# Interface changes in a minibinder against RsfS

The target is the ribosomal silencing factor RsfS.

Target sequence: MEVVEIAKIAQQALEDKMGEDIKVLDLKGISNIADYFVIASGNNVNHLRAMADEVEQKLFKVGVKLHHSEGYSVATWILLDFGNILVHLFNKEQREFYSLDHLWGDAKNV

Starting binder sequence: MTFEEQWENAKSPLGVLQHLKPKLVRKIKEAVVDRGEPLLKGDARFLQYLEDHIAGAKAAIPILRRAVRREKGLPN

All structures and binding effects described here come from computation, and none has been measured.

## Helix 1 and the start of helix 2

The first mutant carries V16T in helix 1 of the binder. The starting design has no reliable placement on the target, so V16 has no contacts to assign. The change is computed to be favorable, and the mutant becomes the incumbent, the design on which further changes are made. T16 makes no persistent target contact in this model, so the contacts do not explain the gain.

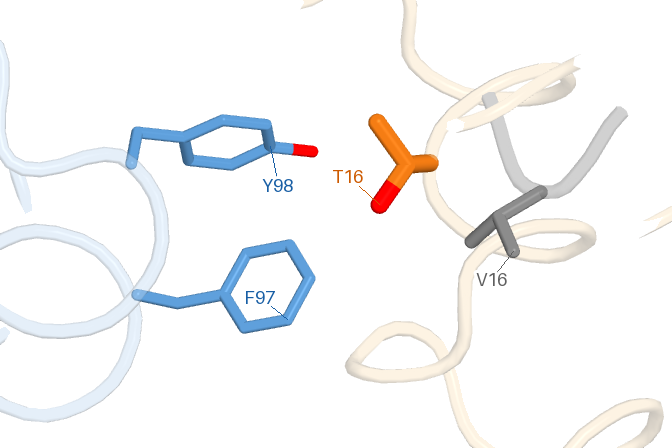
V16T is shown in superposed designs near target F97 and Y98, with the old side chain gray, the new one orange and target residues blue. Each close-up shows one of several predicted models, with close polar atoms joined by dashes; a bond that most other predictions lack is treated as absent in the text.

The next mutant combines K11R, K21M and D43E. Binder K11 has no stable partner, while K21 lies against target E70, W77 and L79 and hydrogen-bonds to the W77 backbone. Binder D43 hydrogen-bonds to target S31 and the N32 backbone. The set is computed to be strongly unfavorable, and the binder can no longer be placed reliably. Methionine cannot donate lysine's hydrogen bond, and glutamate may be too long for the site that aspartate fits, but neither effect is isolated.

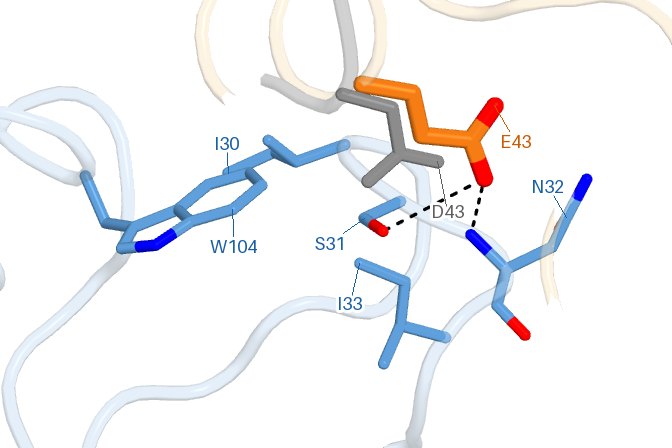
D43E is shown with target I30, S31, N32, I33 and W104.

F46V alters a helix 2 residue that rests against target W104. On its own, this change is computed to be strongly unfavorable. No dependable binding geometry remains, probably because the short, branched valine cannot replace the broad nonpolar surface that a phenyl ring offers to tryptophan.

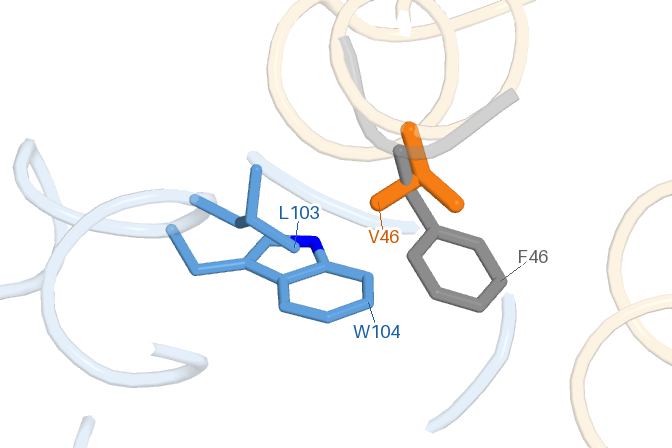
F46V is shown beside target L103 and W104.

K21I, K27M and F46L come together. In the incumbent, K21 contacts target E70, W77 and L79, and F46 meets target W104. Binder K27 lies along target I33 and L86 and forms a salt bridge with D81. The combination is computed to be highly unfavorable and leaves the binder without a credible placement. The loss of either lysine's polar interaction, or of the aromatic ring, could be responsible.

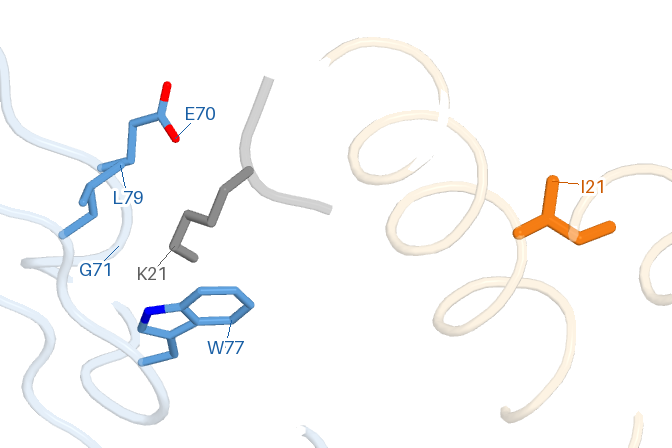
K21I is shown in superposed designs with target E70, G71, W77 and L79.

Another mutant introduces L24W, G42D and H53Y. Binder L24 sits against target I33, W77, L79 and H88, G42 shares a backbone-to-backbone hydrogen bond with target I30, and H53 touches target F97. Together the changes are computed to be strongly unfavorable, so the V16T design remains the incumbent. The mutant yields no reliable complex. Each change adds bulk at a contact site, which suggests crowding without showing where.

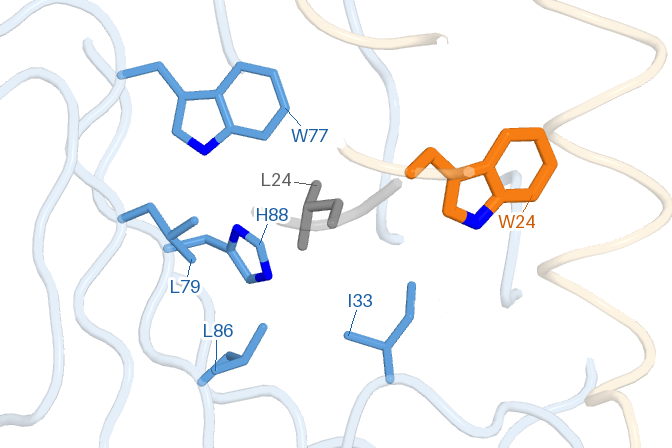
L24W is shown in superposed designs with target I33, W77, L79, L86 and H88.

## The surface around target W77 and Y98

F3L and N9T alter helix 1 residues that have no lasting contact with the target. The pair is computed to be strongly favorable and is carried forward. L3 still has no steady partner and T9 only grazes target T76 and Q94, but the binder shifts position. Its S12, P13 and T16 gain contacts with target V74, Y98 and W77, respectively, while its K21 leaves target E70 and W77. The gain may come from this reseating of helix 1, and neither change can be credited alone.

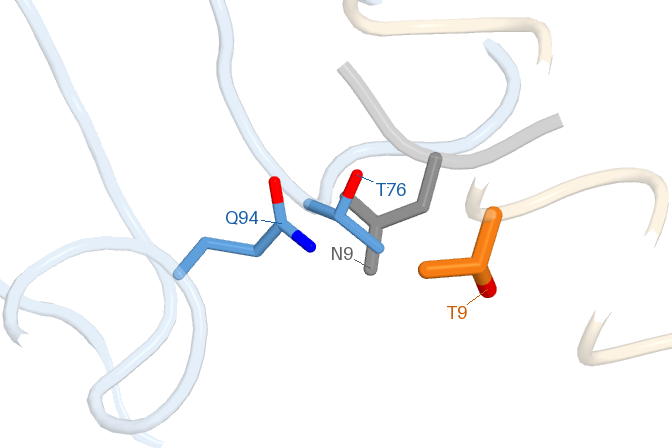
N9T is shown in superposed designs near target T76 and Q94.

P13M, L17E and Y49M are tried next. Binder P13 contacts target W77 and Y98, and L17 also meets W77. Binder Y49 lies against target Y98, L100 and L103 and hydrogen-bonds to the Y98 backbone. Computed to be favorable, this mutant becomes the incumbent. M13 additionally reaches target F97, E17 keeps W77 and hydrogen-bonds to Y98, and M49 retains only Y98. Binder T9 and T16 also settle against target T76 and E70, respectively, so gains along helix 1 plausibly outweigh losses along helix 2.

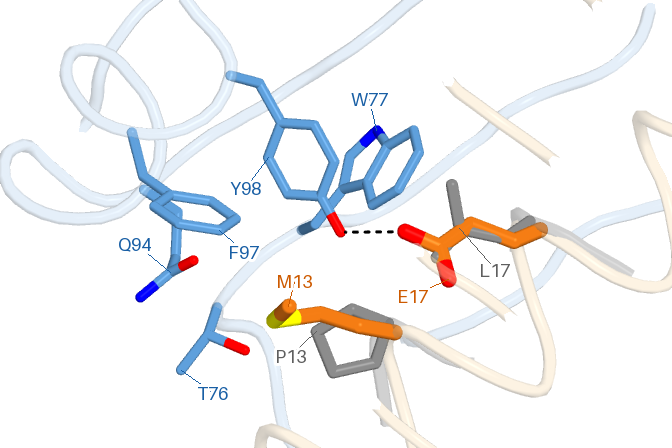
P13M and L17E are shown with target T76, W77, Q94, F97 and Y98.

The following mutant pairs E17P with R45F. Binder E17 engages target W77 and Y98, while R45 contacts target L103, hydrogen-bonds to its backbone and forms a salt bridge with D106. The result is computed to be strongly unfavorable. P17 only brushes W77, F45 finds no stable partner, and other helix 1 contacts are lost. Proline may distort the helix, and phenylalanine cannot reproduce arginine's polar interactions. Either could account for the result.

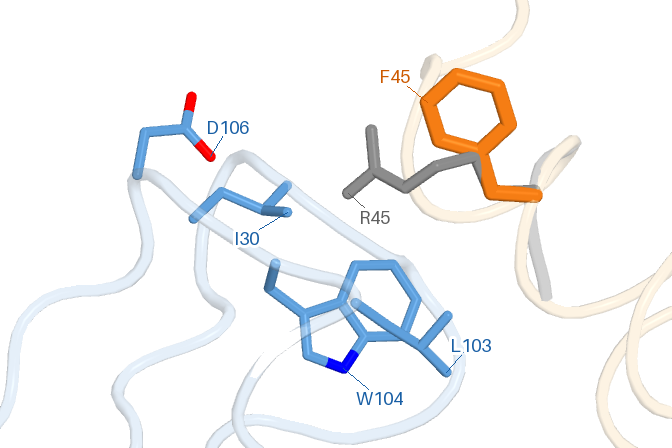
R45F is shown with target I30, L103, W104 and D106.

T16V, E71D and L74E form the next set. Binder T16 now lies against target E70, W77 and L79, whereas binder E71 and L74 have no regular contacts. The mutant is computed to be about neutral and is not retained. V16 keeps the same partners, suggesting that in this placement the shape shared by threonine and valine matters more than the hydroxyl.

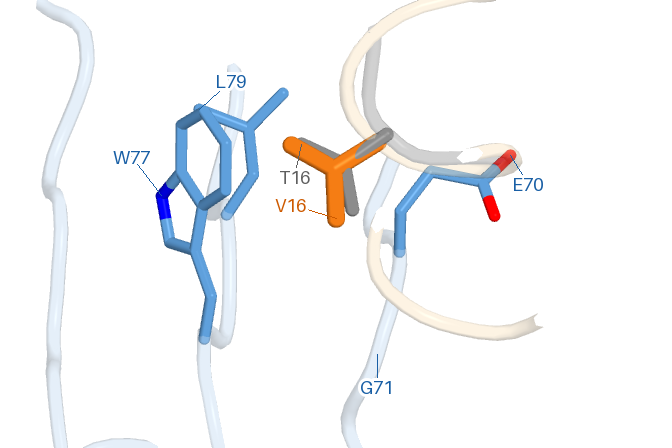
T16V is shown with target E70, G71, W77 and L79.

T16V recurs with E17M and R65K. Binder T16 meets target E70, W77 and L79, E17 meets target W77 and Y98, and R65 has no persistent partner. Little net effect is computed, and the incumbent stays. M17 keeps W77 but loses Y98, while binder M13 gains target T76 and Q94 and binder F46 gains L100. The hydrogen bond to Y98 therefore appears dispensable, or at least replaceable.

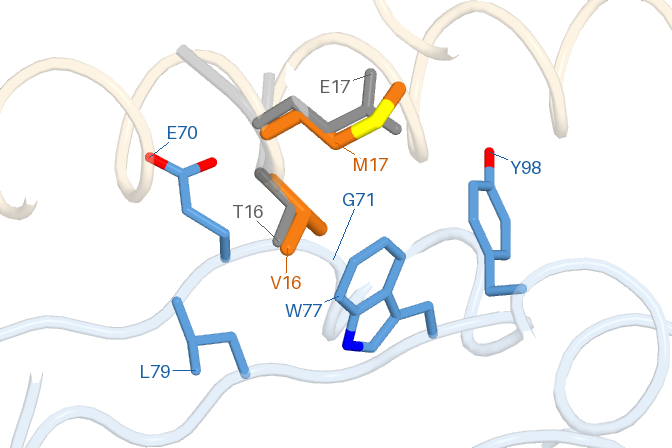
T16V and E17M are shown with target E70, G71, W77, L79 and Y98.

M49Y restores the original tyrosine where methionine touches target Y98. This reversal is computed to be roughly neutral and is not adopted. Y49 hydrogen-bonds to the Y98 backbone and contacts target L100 and L103, but binder H53 loses target F97. The two side chains seem to support different arrangements of similar value.

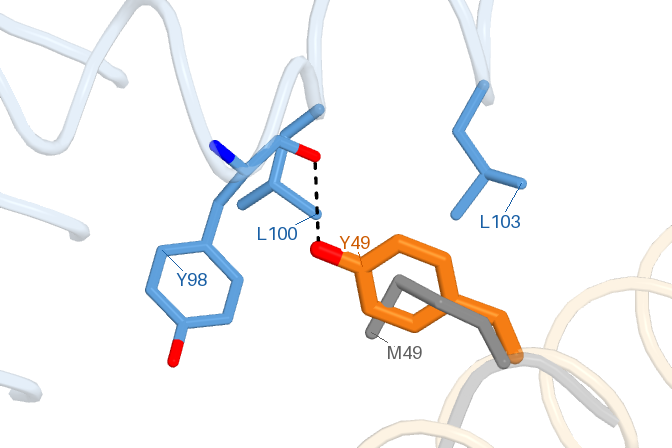
M49Y is shown with target Y98, L100 and L103.

E17W and E37K replace binder glutamates, the first engaging target W77 and Y98 and the second skimming target N32 from the binder's loop. The pair is computed to be highly unfavorable. W17 contacts both aromatics without the hydrogen bond, and K37 remains marginal. Binder T16 loses target W77 and L79, and T9 loses target T76, although binder K23 and K27 gain salt bridges. The large indole may displace helix 1, but an effect of the charge reversal cannot be excluded.

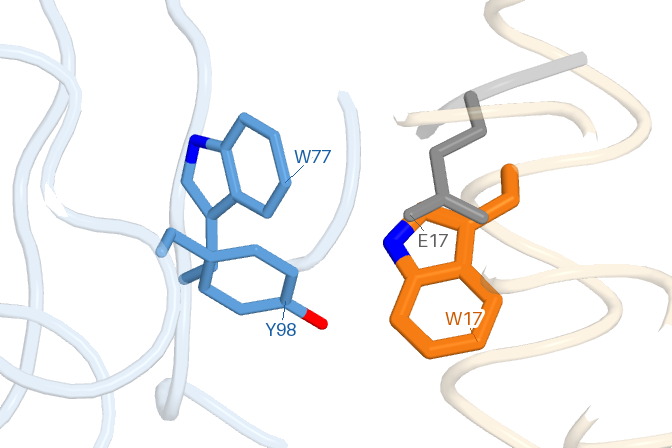
E17W is shown beside target W77 and Y98.

## Target I33 and the aromatic side chains

L24V shortens a binder side chain that now rests only on target I33. The change is computed to be essentially neutral, leaving the incumbent in place. V24 keeps I33. Binder K27 and A31 gain target I33 and N32, respectively, which may offset the contacts that binder K23 loses with target I33, D81 and G83.

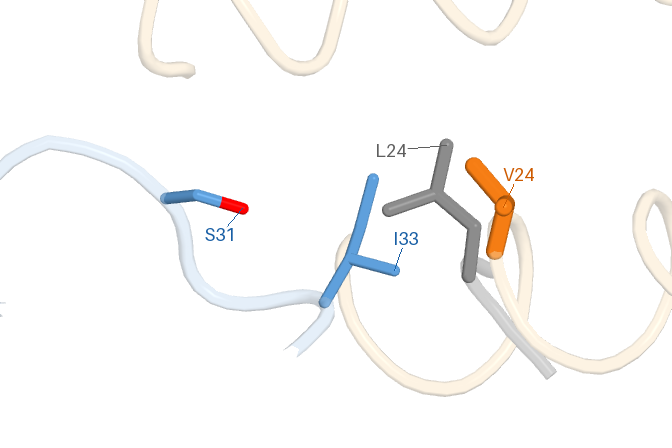
L24V is shown with target S31 and I33.

M13S and E17L are made together. Binder M13 lies against target W77, F97 and Y98, and E17 contacts W77 and hydrogen-bonds to Y98. The mutant is computed to be favorable and takes over as the incumbent. S13 makes only glancing contact with target W77, Q94 and Y98, and L17 rests on W77. Binder T9 gains a hydrogen bond to target T76 and contact with Q94, while R45 regains target W104. The new pair may let helix 1 seat better despite making less direct contact.

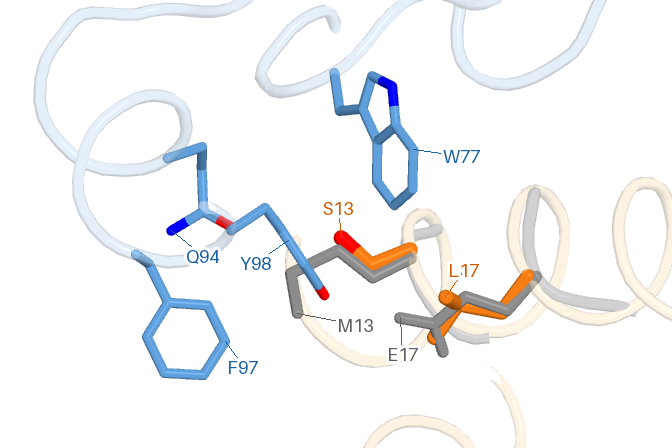
M13S and E17L are shown with target W77, Q94, F97 and Y98.

L20M and F46L alter one residue on each helix. Binder L20 contacts target W77 and L79, and F46 now sits among target I33, F37, L103 and W104. This pair is computed to be strongly unfavorable. M20 keeps its partners and adds target E70, whereas L46 loses I33 and F37. Loss of the ring is the likelier cause, in keeping with F46V, although L20M is not tested separately.

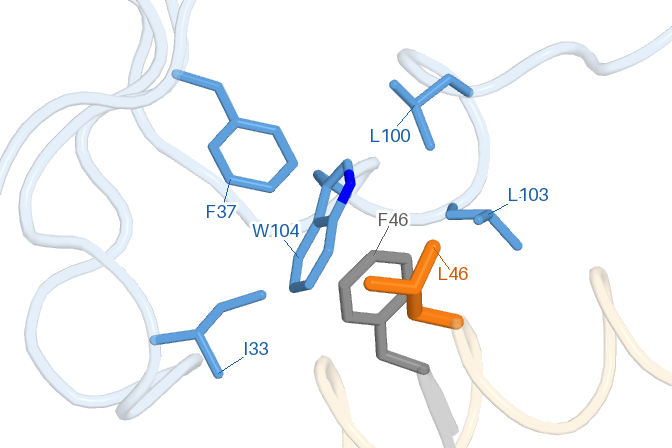
F46L is shown with target I33, F37, L100, L103 and W104.

F46Y adds a hydroxyl to the ring that contacts target I33, F37, L103 and W104. It is computed to be about neutral, and phenylalanine stays. Y46 preserves all these contacts, supporting the inference that the site prefers an aromatic side chain.

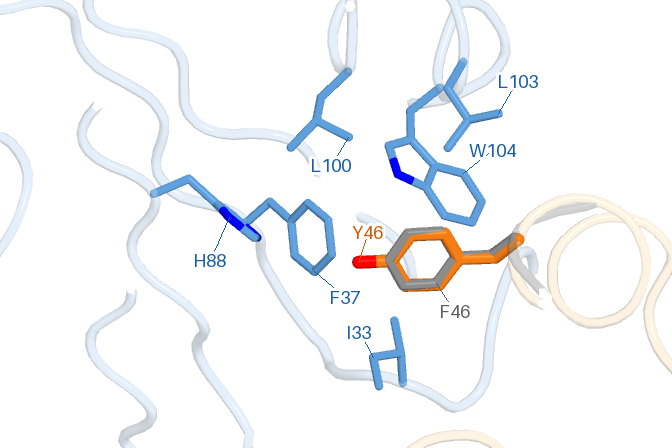
F46Y is shown with target I33, F37, H88, L100, L103 and W104.

## The whole interface

The best design is the incumbent established by M13S and E17L. It differs from the start by F3L, N9T, P13S, V16T and Y49M, a set computed to be strongly favorable, and its interface is predicted with confidence.

Final binder sequence: MTLEEQWETAKSSLGTLQHLKPKLVRKIKEAVVDRGEPLLKGDARFLQMLEDHIAGAKAAIPILRRAVRREKGLPN

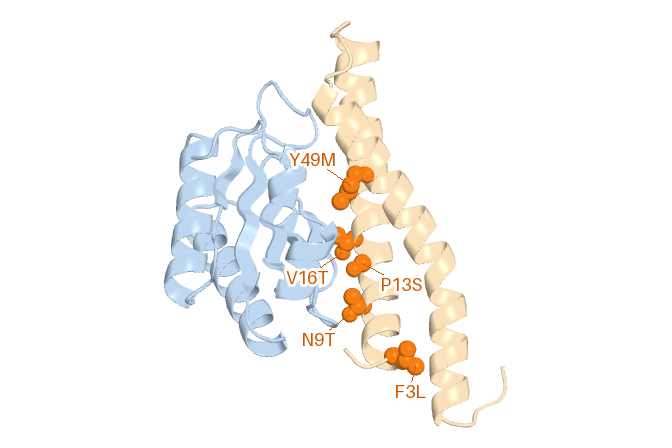
The final complex is shown with the target pale blue, the binder pale orange and side chains that differ from the start as orange spheres.

On helix 2, the predictions favor phenylalanine or tyrosine at binder position 46, against target I33, F37, L103 and W104. They also favor keeping G42 at the target I30 backbone, D43 at target S31 and N32, and R45 at target L103 and D106, though these are changed only in combinations. Position 49 accepts methionine or tyrosine near target Y98, and binder H53 covers target F97 and Y98.

On helix 1, the favored pattern covers target W77 and L79 with side chains of moderate size: threonine or valine at 16 in the later placement, and leucine at 17 and 20. Glutamate and methionine also appear tolerated at 17. A small serine suffices at 13 alongside L17, and leucine or valine at 24 serves against target I33. Polar contacts border this surface, with binder T9 hydrogen-bonding to target T76 and binder H19 and K23 engaging target D81.

The predictions argue most clearly against a smaller aliphatic residue at 46. Less certainly, because the changes come in groups, they discourage proline or tryptophan at 17, added bulk at 24, 42 or 53, and disruption of the polar contacts at 43 and 45.